The target is a bacterial polymerase nucleotidyl transferase domain-containing protein.

Target sequence: MINNEINAIKDRICLTVMPKRIYLFGSFAKGTYNEDSDYDFYIVVPHDAGNQIELSQKAYKSLRGIRKRPVDIVVGYESSFDERAKENTLEKIVKQEGLLLYER

Starting nanobody, numbered sequentially like the target: EVQLVESGGGVVQPGGSLRLSCAASGFTFSRNIMYWYRQAAGIERELIASINIGGDTIYVDSVKGRFTISRDNSENTMYLQMNSLRAEDTGLYYCARWDLGLPPGEENFDYWGQGTLVTVSS

Structure prediction before any mutation:
Amino acid sequence: MINNEINAIKDRICLTVMPKRIYLFGSFAKGTYNEDSDYDFYIVVPHDAGNQIELSQKAYKSLRGIRKRPVDIVVGYESSFDERAKENTLEKIVKQEGLLLYER
Amino acid sequence: EVQLVESGGGVVQPGGSLRLSCAASGFTFSRNIMYWYRQAAGIERELIASINIGGDTIYVDSVKGRFTISRDNSENTMYLQMNSLRAEDTGLYYCARWDLGLPPGEENFDYWGQGTLVTVSS
Repeated sequence: MINNEINAIKDRICLTVMPKRIYLFGSFAKGTYNEDSDYDFYIVVPHDAGNQIELSQKAYKSLRGIRKRPVDIVVGYESSFDERAKENTLEKIVKQEGLLLYER
Repeated sequence: EVQLVESGGGVVQPGGSLRLSCAASGFTFSRNIMYWYRQAAGIERELIASINIGGDTIYVDSVKGRFTISRDNSENTMYLQMNSLRAEDTGLYYCARWDLGLPPGEENFDYWGQGTLVTVSS
């Protein structure tokens, strides 16, 4: 389920991190959310995009003033996403159950 | 020390054009994502355009098609070509950077210049 807040978050992440793809996953992607649910985003970046932890922190900080509920952000590299998705990993869940919000 | 110096602002009529420059020093320019922000009076700064190390660009909808961000790594300079300017484009324009490959032990921070003022008025 994609609302105005989710789209605004997606747009800010695009400008800030300049990713290859953004997925929404978790309860909002599955339609099982409630008033206490977090937004869950998986950001796919090029291999040369820098440190994953720093990118997730930068993306999270950029949402100040936009988000109205907790947001979890995970950053992964495009070079390893498909291989990790073949295993029992978060990437498998994201690929199977996630909603693709952005791709360039 | 990291420095970003914006220039090229001025007063222009609606429909006019301006080209802003961001001169960078004190870091490896070519390893940085570069950004333009703007700030209208009484409003928080808005990120409006981004350019990565490979030259890919992303814009907010309000400037897409009218503004063009570019970079010249040999001159350590980023530009913003602003065409078809509107009154709502009036504001203080800032550049910023994010380093993608800092050596271990170095900190990565957003850095801001002093800004350059753009006034669009008839």

All structures and binding effects here are computed predictions, not experimental findings.

The first parent, or best design so far, is the starting nanobody. Its Tyr35, in CDR1, hydrogen-bonds to the backbone of target Thr16 and rests against Thr16 and Lys58, while its Asp56, in CDR2, forms a salt bridge with target Arg104. Would Y35S+D56W bind less well than the parent? Yes, far less well in the prediction, with no reliable pose. Serine probably cannot reach as far, and tryptophan has no charge, but either could be responsible.

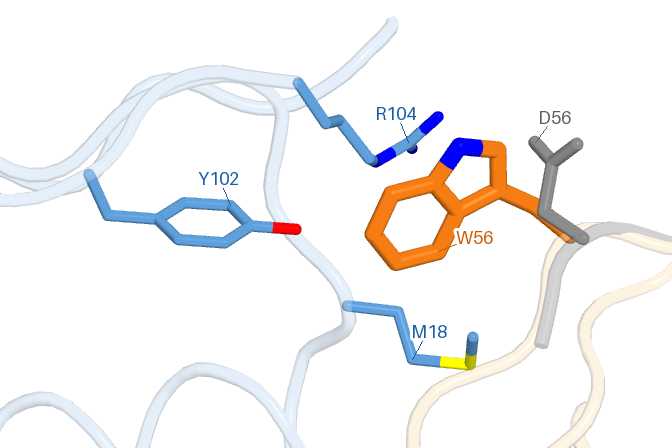
D56W overlaid on the parent's pose near target Met18, Tyr102 and Arg104, with the old side chain gray, the new orange and the target's residues blue. Throughout, dashed lines are the polar contacts of just the one model drawn; only those that persist from model to model count as bonds in the text.

In CDR2, Ser50 hydrogen-bonds to the backbone of target Leu15 and lies against Met18, which binder Ile51 only grazes. Which direction does binding move with S50Y+I51F? Sharply downward, as modelled, leaving the pose uncertain. An aromatic ring may not fit where serine meets the target backbone, though Phe51 could contribute.

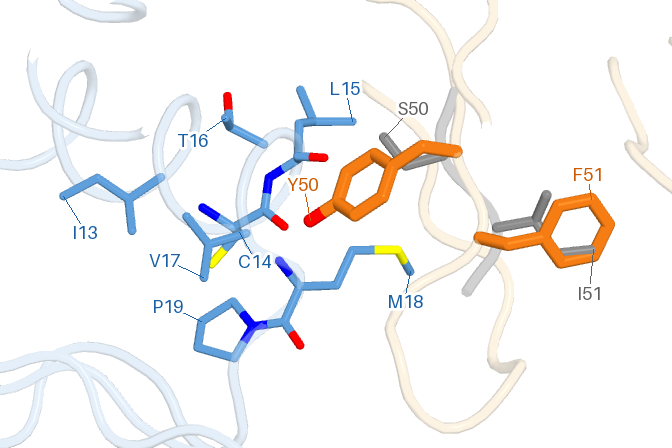
S50Y+I51F overlaid on the parent's pose beside target Ile13 through Pro19.

Leu100, in CDR3, contacts target Ala49, and binder Ile51 brushes target Met18. Is I51L+L100Y a stronger binder, a weaker one, or no different? Much weaker, by prediction, with no clear placement on the target. Tyrosine may be too bulky here, but its effect is not isolated.

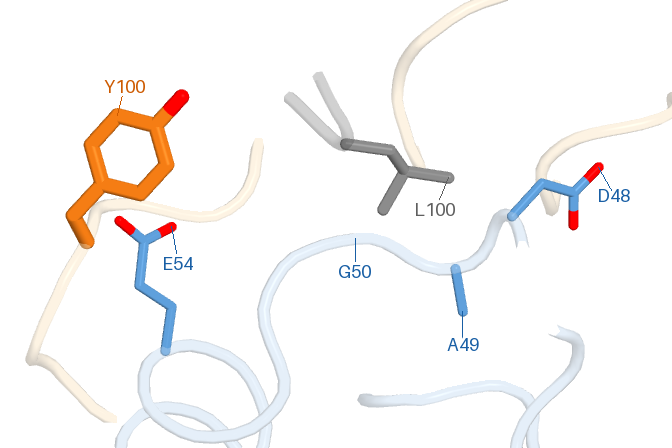
L100Y overlaid near target Asp48, Ala49, Gly50 and Glu54.

Asn108, in CDR3, makes only glancing contact with target Glu54. Would N108K bind less well than the parent? Yes, it is predicted to. Lys108 finds no lasting partner, and binder Asp110 loses its salt bridge to target Lys58, although binder Trp98 gains contact with target Leu55. The added positive charge may disturb that salt bridge.

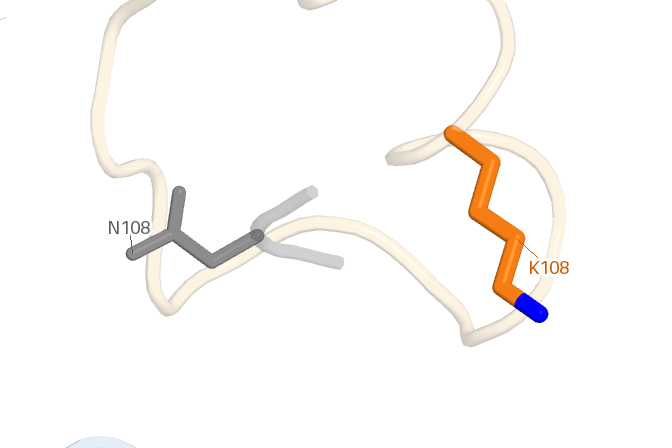
N108K with the parent overlaid on the new pose and no target residue close enough to draw.

L100K replaces the binder leucine lying against target Ala49. Which way does binding go? Steeply downward in the model, and no dependable pose emerges. A long, charged side chain probably suits this small nonpolar contact poorly.

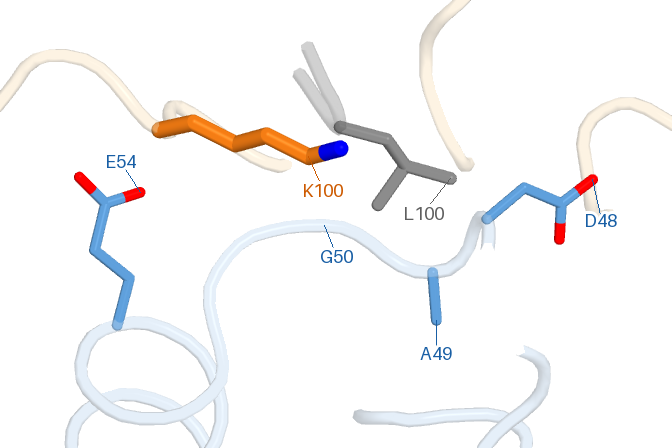
L100K overlaid near target Asp48, Ala49, Gly50 and Glu54.

S50D+T57N changes the CDR2 serine bonded to target Leu15 and a threonine that skims target Met18. Does it sort as stronger, weaker or unchanged? Far weaker, as computed, with its contacts unresolved. Aspartate may put a charge against the target backbone where a neutral hydroxyl fits, though Asn57 may also matter.

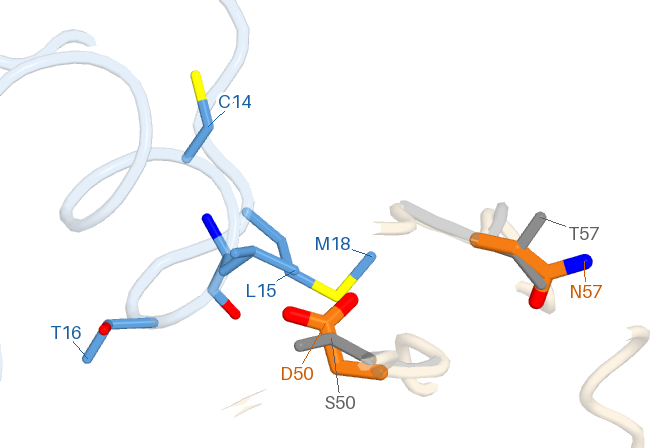
S50D+T57N overlaid beside target Cys14, Leu15, Thr16 and Met18.

Asn52, in CDR2, sits against target Met18. Would N52L bind less well than the parent? Yes, predicted binding falls a long way, and the pose becomes uncertain. Leucine seems a natural partner for methionine, so the contact alone does not explain this.

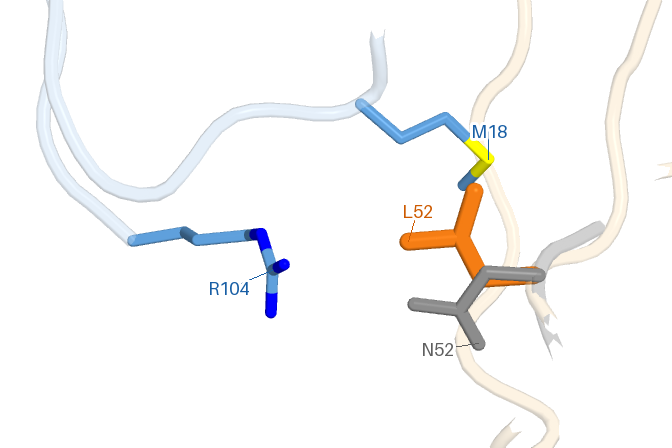
N52L overlaid near target Met18 and Arg104.

N52M puts a flexible side chain at that same binder position beside target Met18. Where does binding move? Far downward in the prediction, again without a trustworthy pose. Both hydrophobic replacements suggest that asparagine's polarity or compact shape matters, perhaps to the loop's conformation.

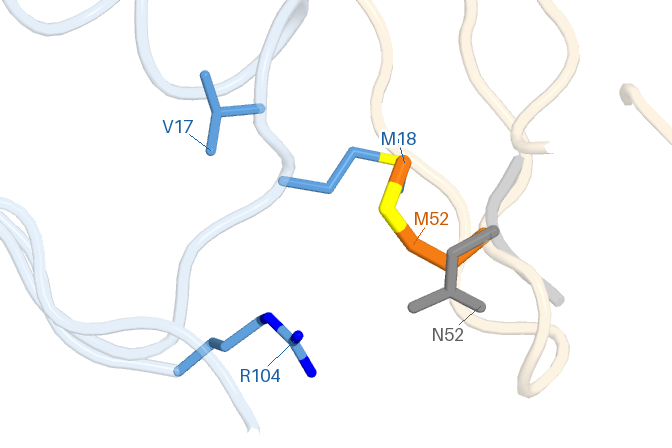
N52M overlaid near target Val17, Met18 and Arg104.

L100W exchanges the CDR3 leucine on target Ala49 for tryptophan. Stronger binder, weaker binder, or no change? A much weaker binder is predicted, and the model cannot place it reliably. Together with tyrosine and lysine, this suggests that larger side chains fit poorly here.

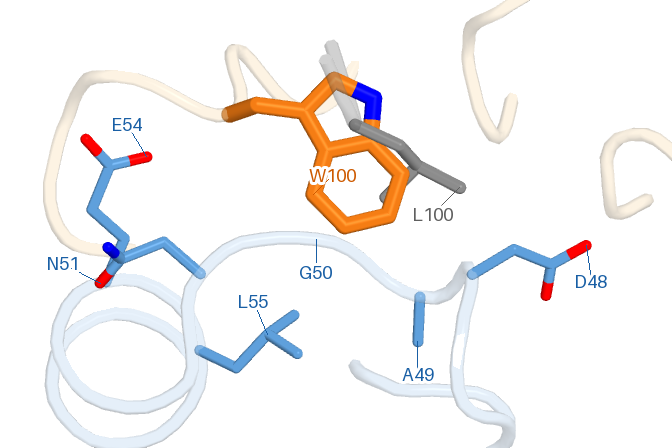
L100W overlaid near target Ala49, Asn51, Glu54 and Leu55.

Ile58, in CDR2, covers target Cys14, Leu15 and Met18, while binder Ser50 bonds to the backbone of that leucine. Would S50F+I58M bind less well than the parent? Yes, far less well as modelled, with no settled pose. Phenylalanine adds bulk and removes the hydroxyl, a plausible cause, but this variant cannot separate the mutations.

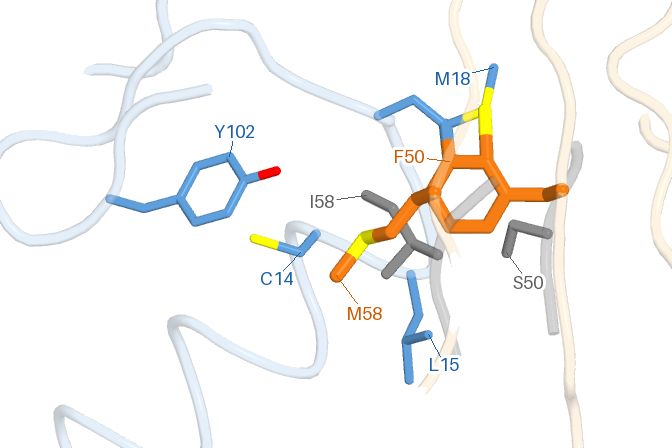
S50F+I58M with target Cys14, Leu15, Met18 and Tyr102.

Binder Tyr35 bonds to the backbone of target Thr16 and leans on Lys58. Which direction does binding take with Y35Q? Strongly downward, by computation, leaving no credible pose. Glutamine can hydrogen-bond too, so tyrosine's reach and rigid ring probably matter.

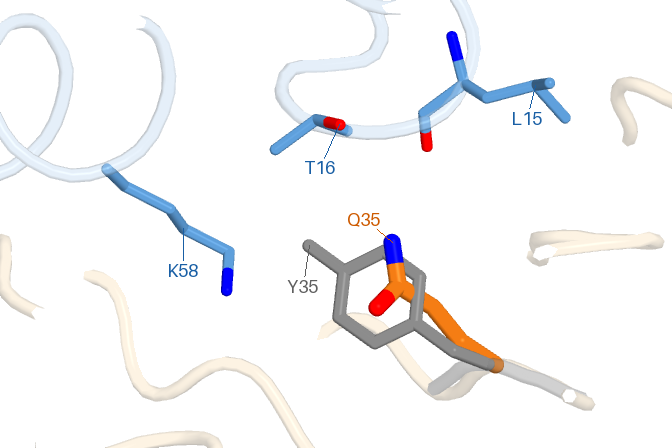
Y35Q overlaid near target Leu15, Thr16 and Lys58.

I58Y+L100P changes both the CDR2 isoleucine on target Cys14, Leu15 and Met18 and the CDR3 leucine on target Ala49. Is it stronger, weaker or unchanged? Stronger in the prediction, and it becomes the parent. Tyr58 keeps target Cys14 and Leu15, trades Met18 for Tyr102, and hydrogen-bonds to Asp11. The backbone of Pro100 hydrogen-bonds to that of target Asn51. Elsewhere, binder Trp98 gains target Val17 and Leu55, while binder Tyr35 loses target Lys58. Tyrosine's polar tip and a stiffer CDR3 may both help, but neither mutation can take the credit alone.

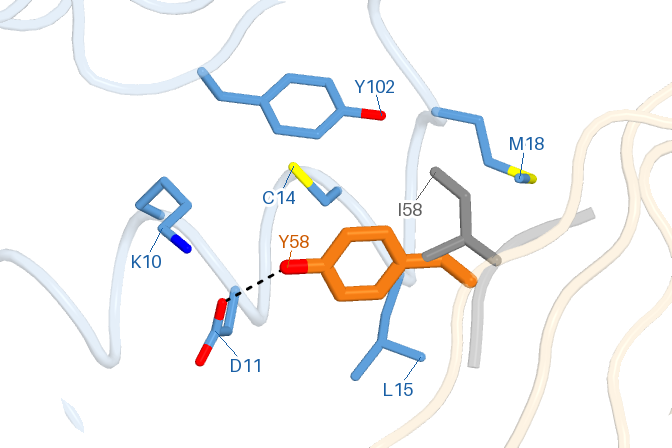
I58Y with target Asp11, Cys14, Leu15, Met18 and Tyr102.

Glu107, in CDR3, has no persistent contact with the target. Would E107A bind less well than the new parent? Yes, much less well according to the model, which loses confidence in the pose. The contacts do not explain why; the glutamate might support the loop's shape.

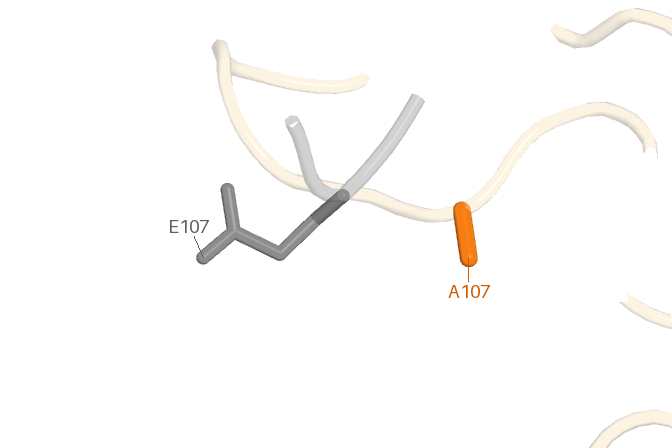
E107A overlaid on the parent's pose, with no target residue close enough to draw.

Ile53, in CDR2, only just reaches target Asp48. Which way does binding move with I53P? Upward, as predicted, and the mutation joins I58Y+L100P in the parent. Pro53 holds no steady contact with the target, so the benefit is probably indirect, perhaps from restraining CDR2 in a useful shape.

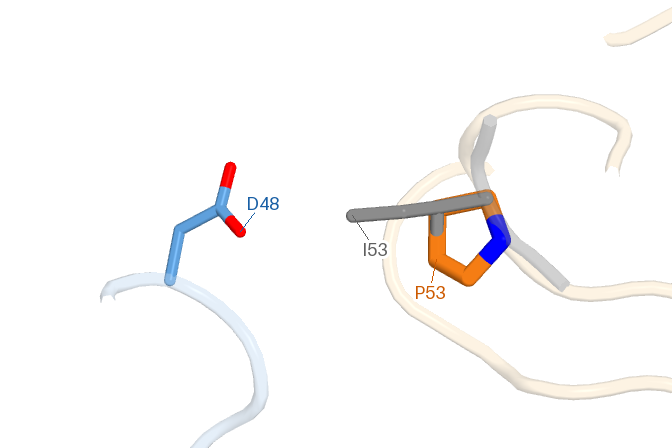
I53P with target Asp48.

In this parent, Ser50 bonds to the backbone of target Leu15 and nestles against Leu15 and Met18. Does S50F alone count as stronger, weaker or unchanged? Far weaker in the model, with no convincing pose. Every variant that replaces this serine fares badly, which suggests a need for a small hydrogen-bonding side chain.

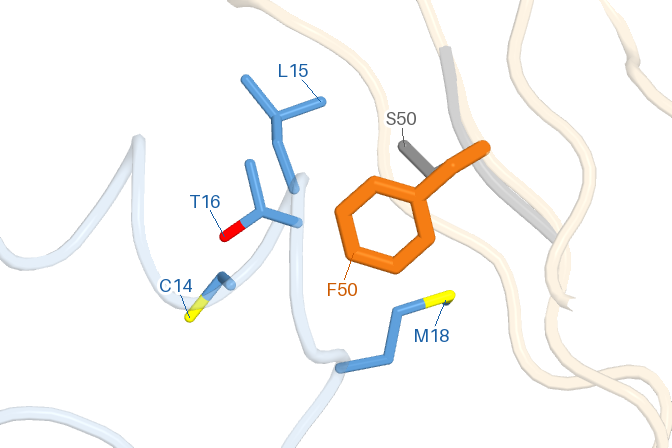
S50F overlaid beside target Cys14, Leu15, Thr16 and Met18.

Binder Tyr58 hydrogen-bonds to target Asp11 and lies against Cys14, Leu15 and Tyr102. Would Y58N bind less well than the parent? Yes, by a wide predicted margin. Asn58 bonds to the backbone of target Cys14 and touches Cys14, Leu15 and Met18, but the pose shifts and binder Ser50 loses target Met18. The shorter side chain's contacts apparently cannot replace those with target Asp11 and Tyr102.

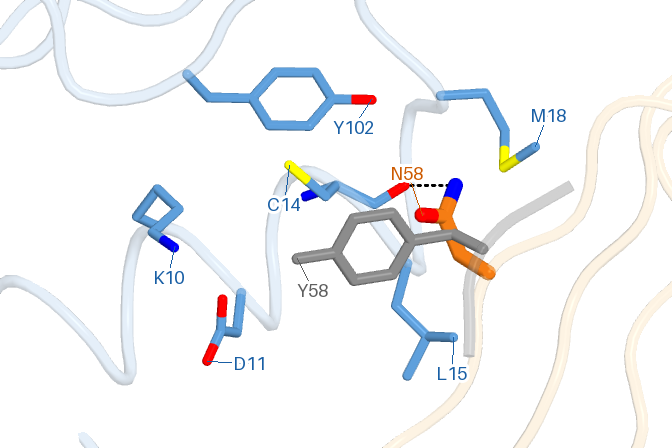
Y58N with target Asp11, Cys14, Leu15, Met18 and Tyr102.

The best design carries I53P+I58Y+L100P and is predicted to bind far better than the starting nanobody.

Final sequence: EVQLVESGGGVVQPGGSLRLSCAASGFTFSRNIMYWYRQAAGIERELIASINPGGDTYYVDSVKGRFTISRDNSENTMYLQMNSLRAEDTGLYYCARWDPGLPPGEENFDYWGQGTLVTVSS

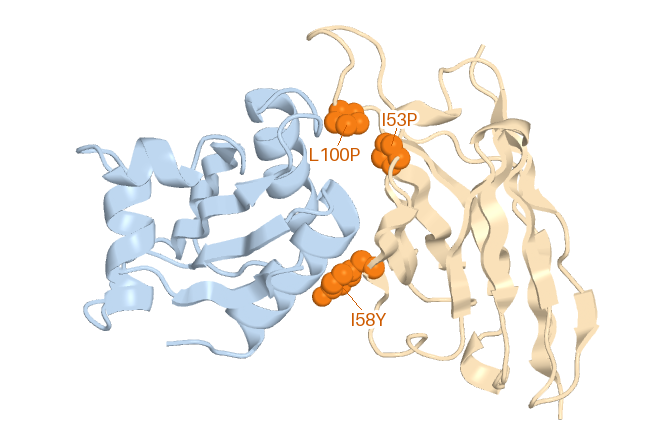
The final complex, with the target pale blue, the binder pale orange and the I53P+I58Y+L100P side chains as orange spheres.

The predictions favor a binder that grips the target from Cys14 to Met18 through both packing and hydrogen bonds to the backbone. On the binder, that means a long aromatic side chain with a hydroxyl at Tyr35, a small hydroxyl at Ser50 and a compact amide at Asn52. Tyr58 extends the grip to target Asp11 and Tyr102, while binder Ile33 and framework Leu47 add nonpolar contacts.

Around this core, the modelled interface pairs the binder's acidic Asp56 with target Arg104 and lays the broad ring of binder Trp98 on target Glu54, Leu55 and Lys58. Proline is favored at binder position 53 and, at least alongside Tyr58, at position 100.

The predictions argue against bulk at binder position 50, hydrophobic replacements at 52, shorter polar residues at 35 or 58, large aromatics or lysine at 100, and lysine at 108. They also favor keeping binder Glu107: a residue without a steady target contact is not necessarily free to change.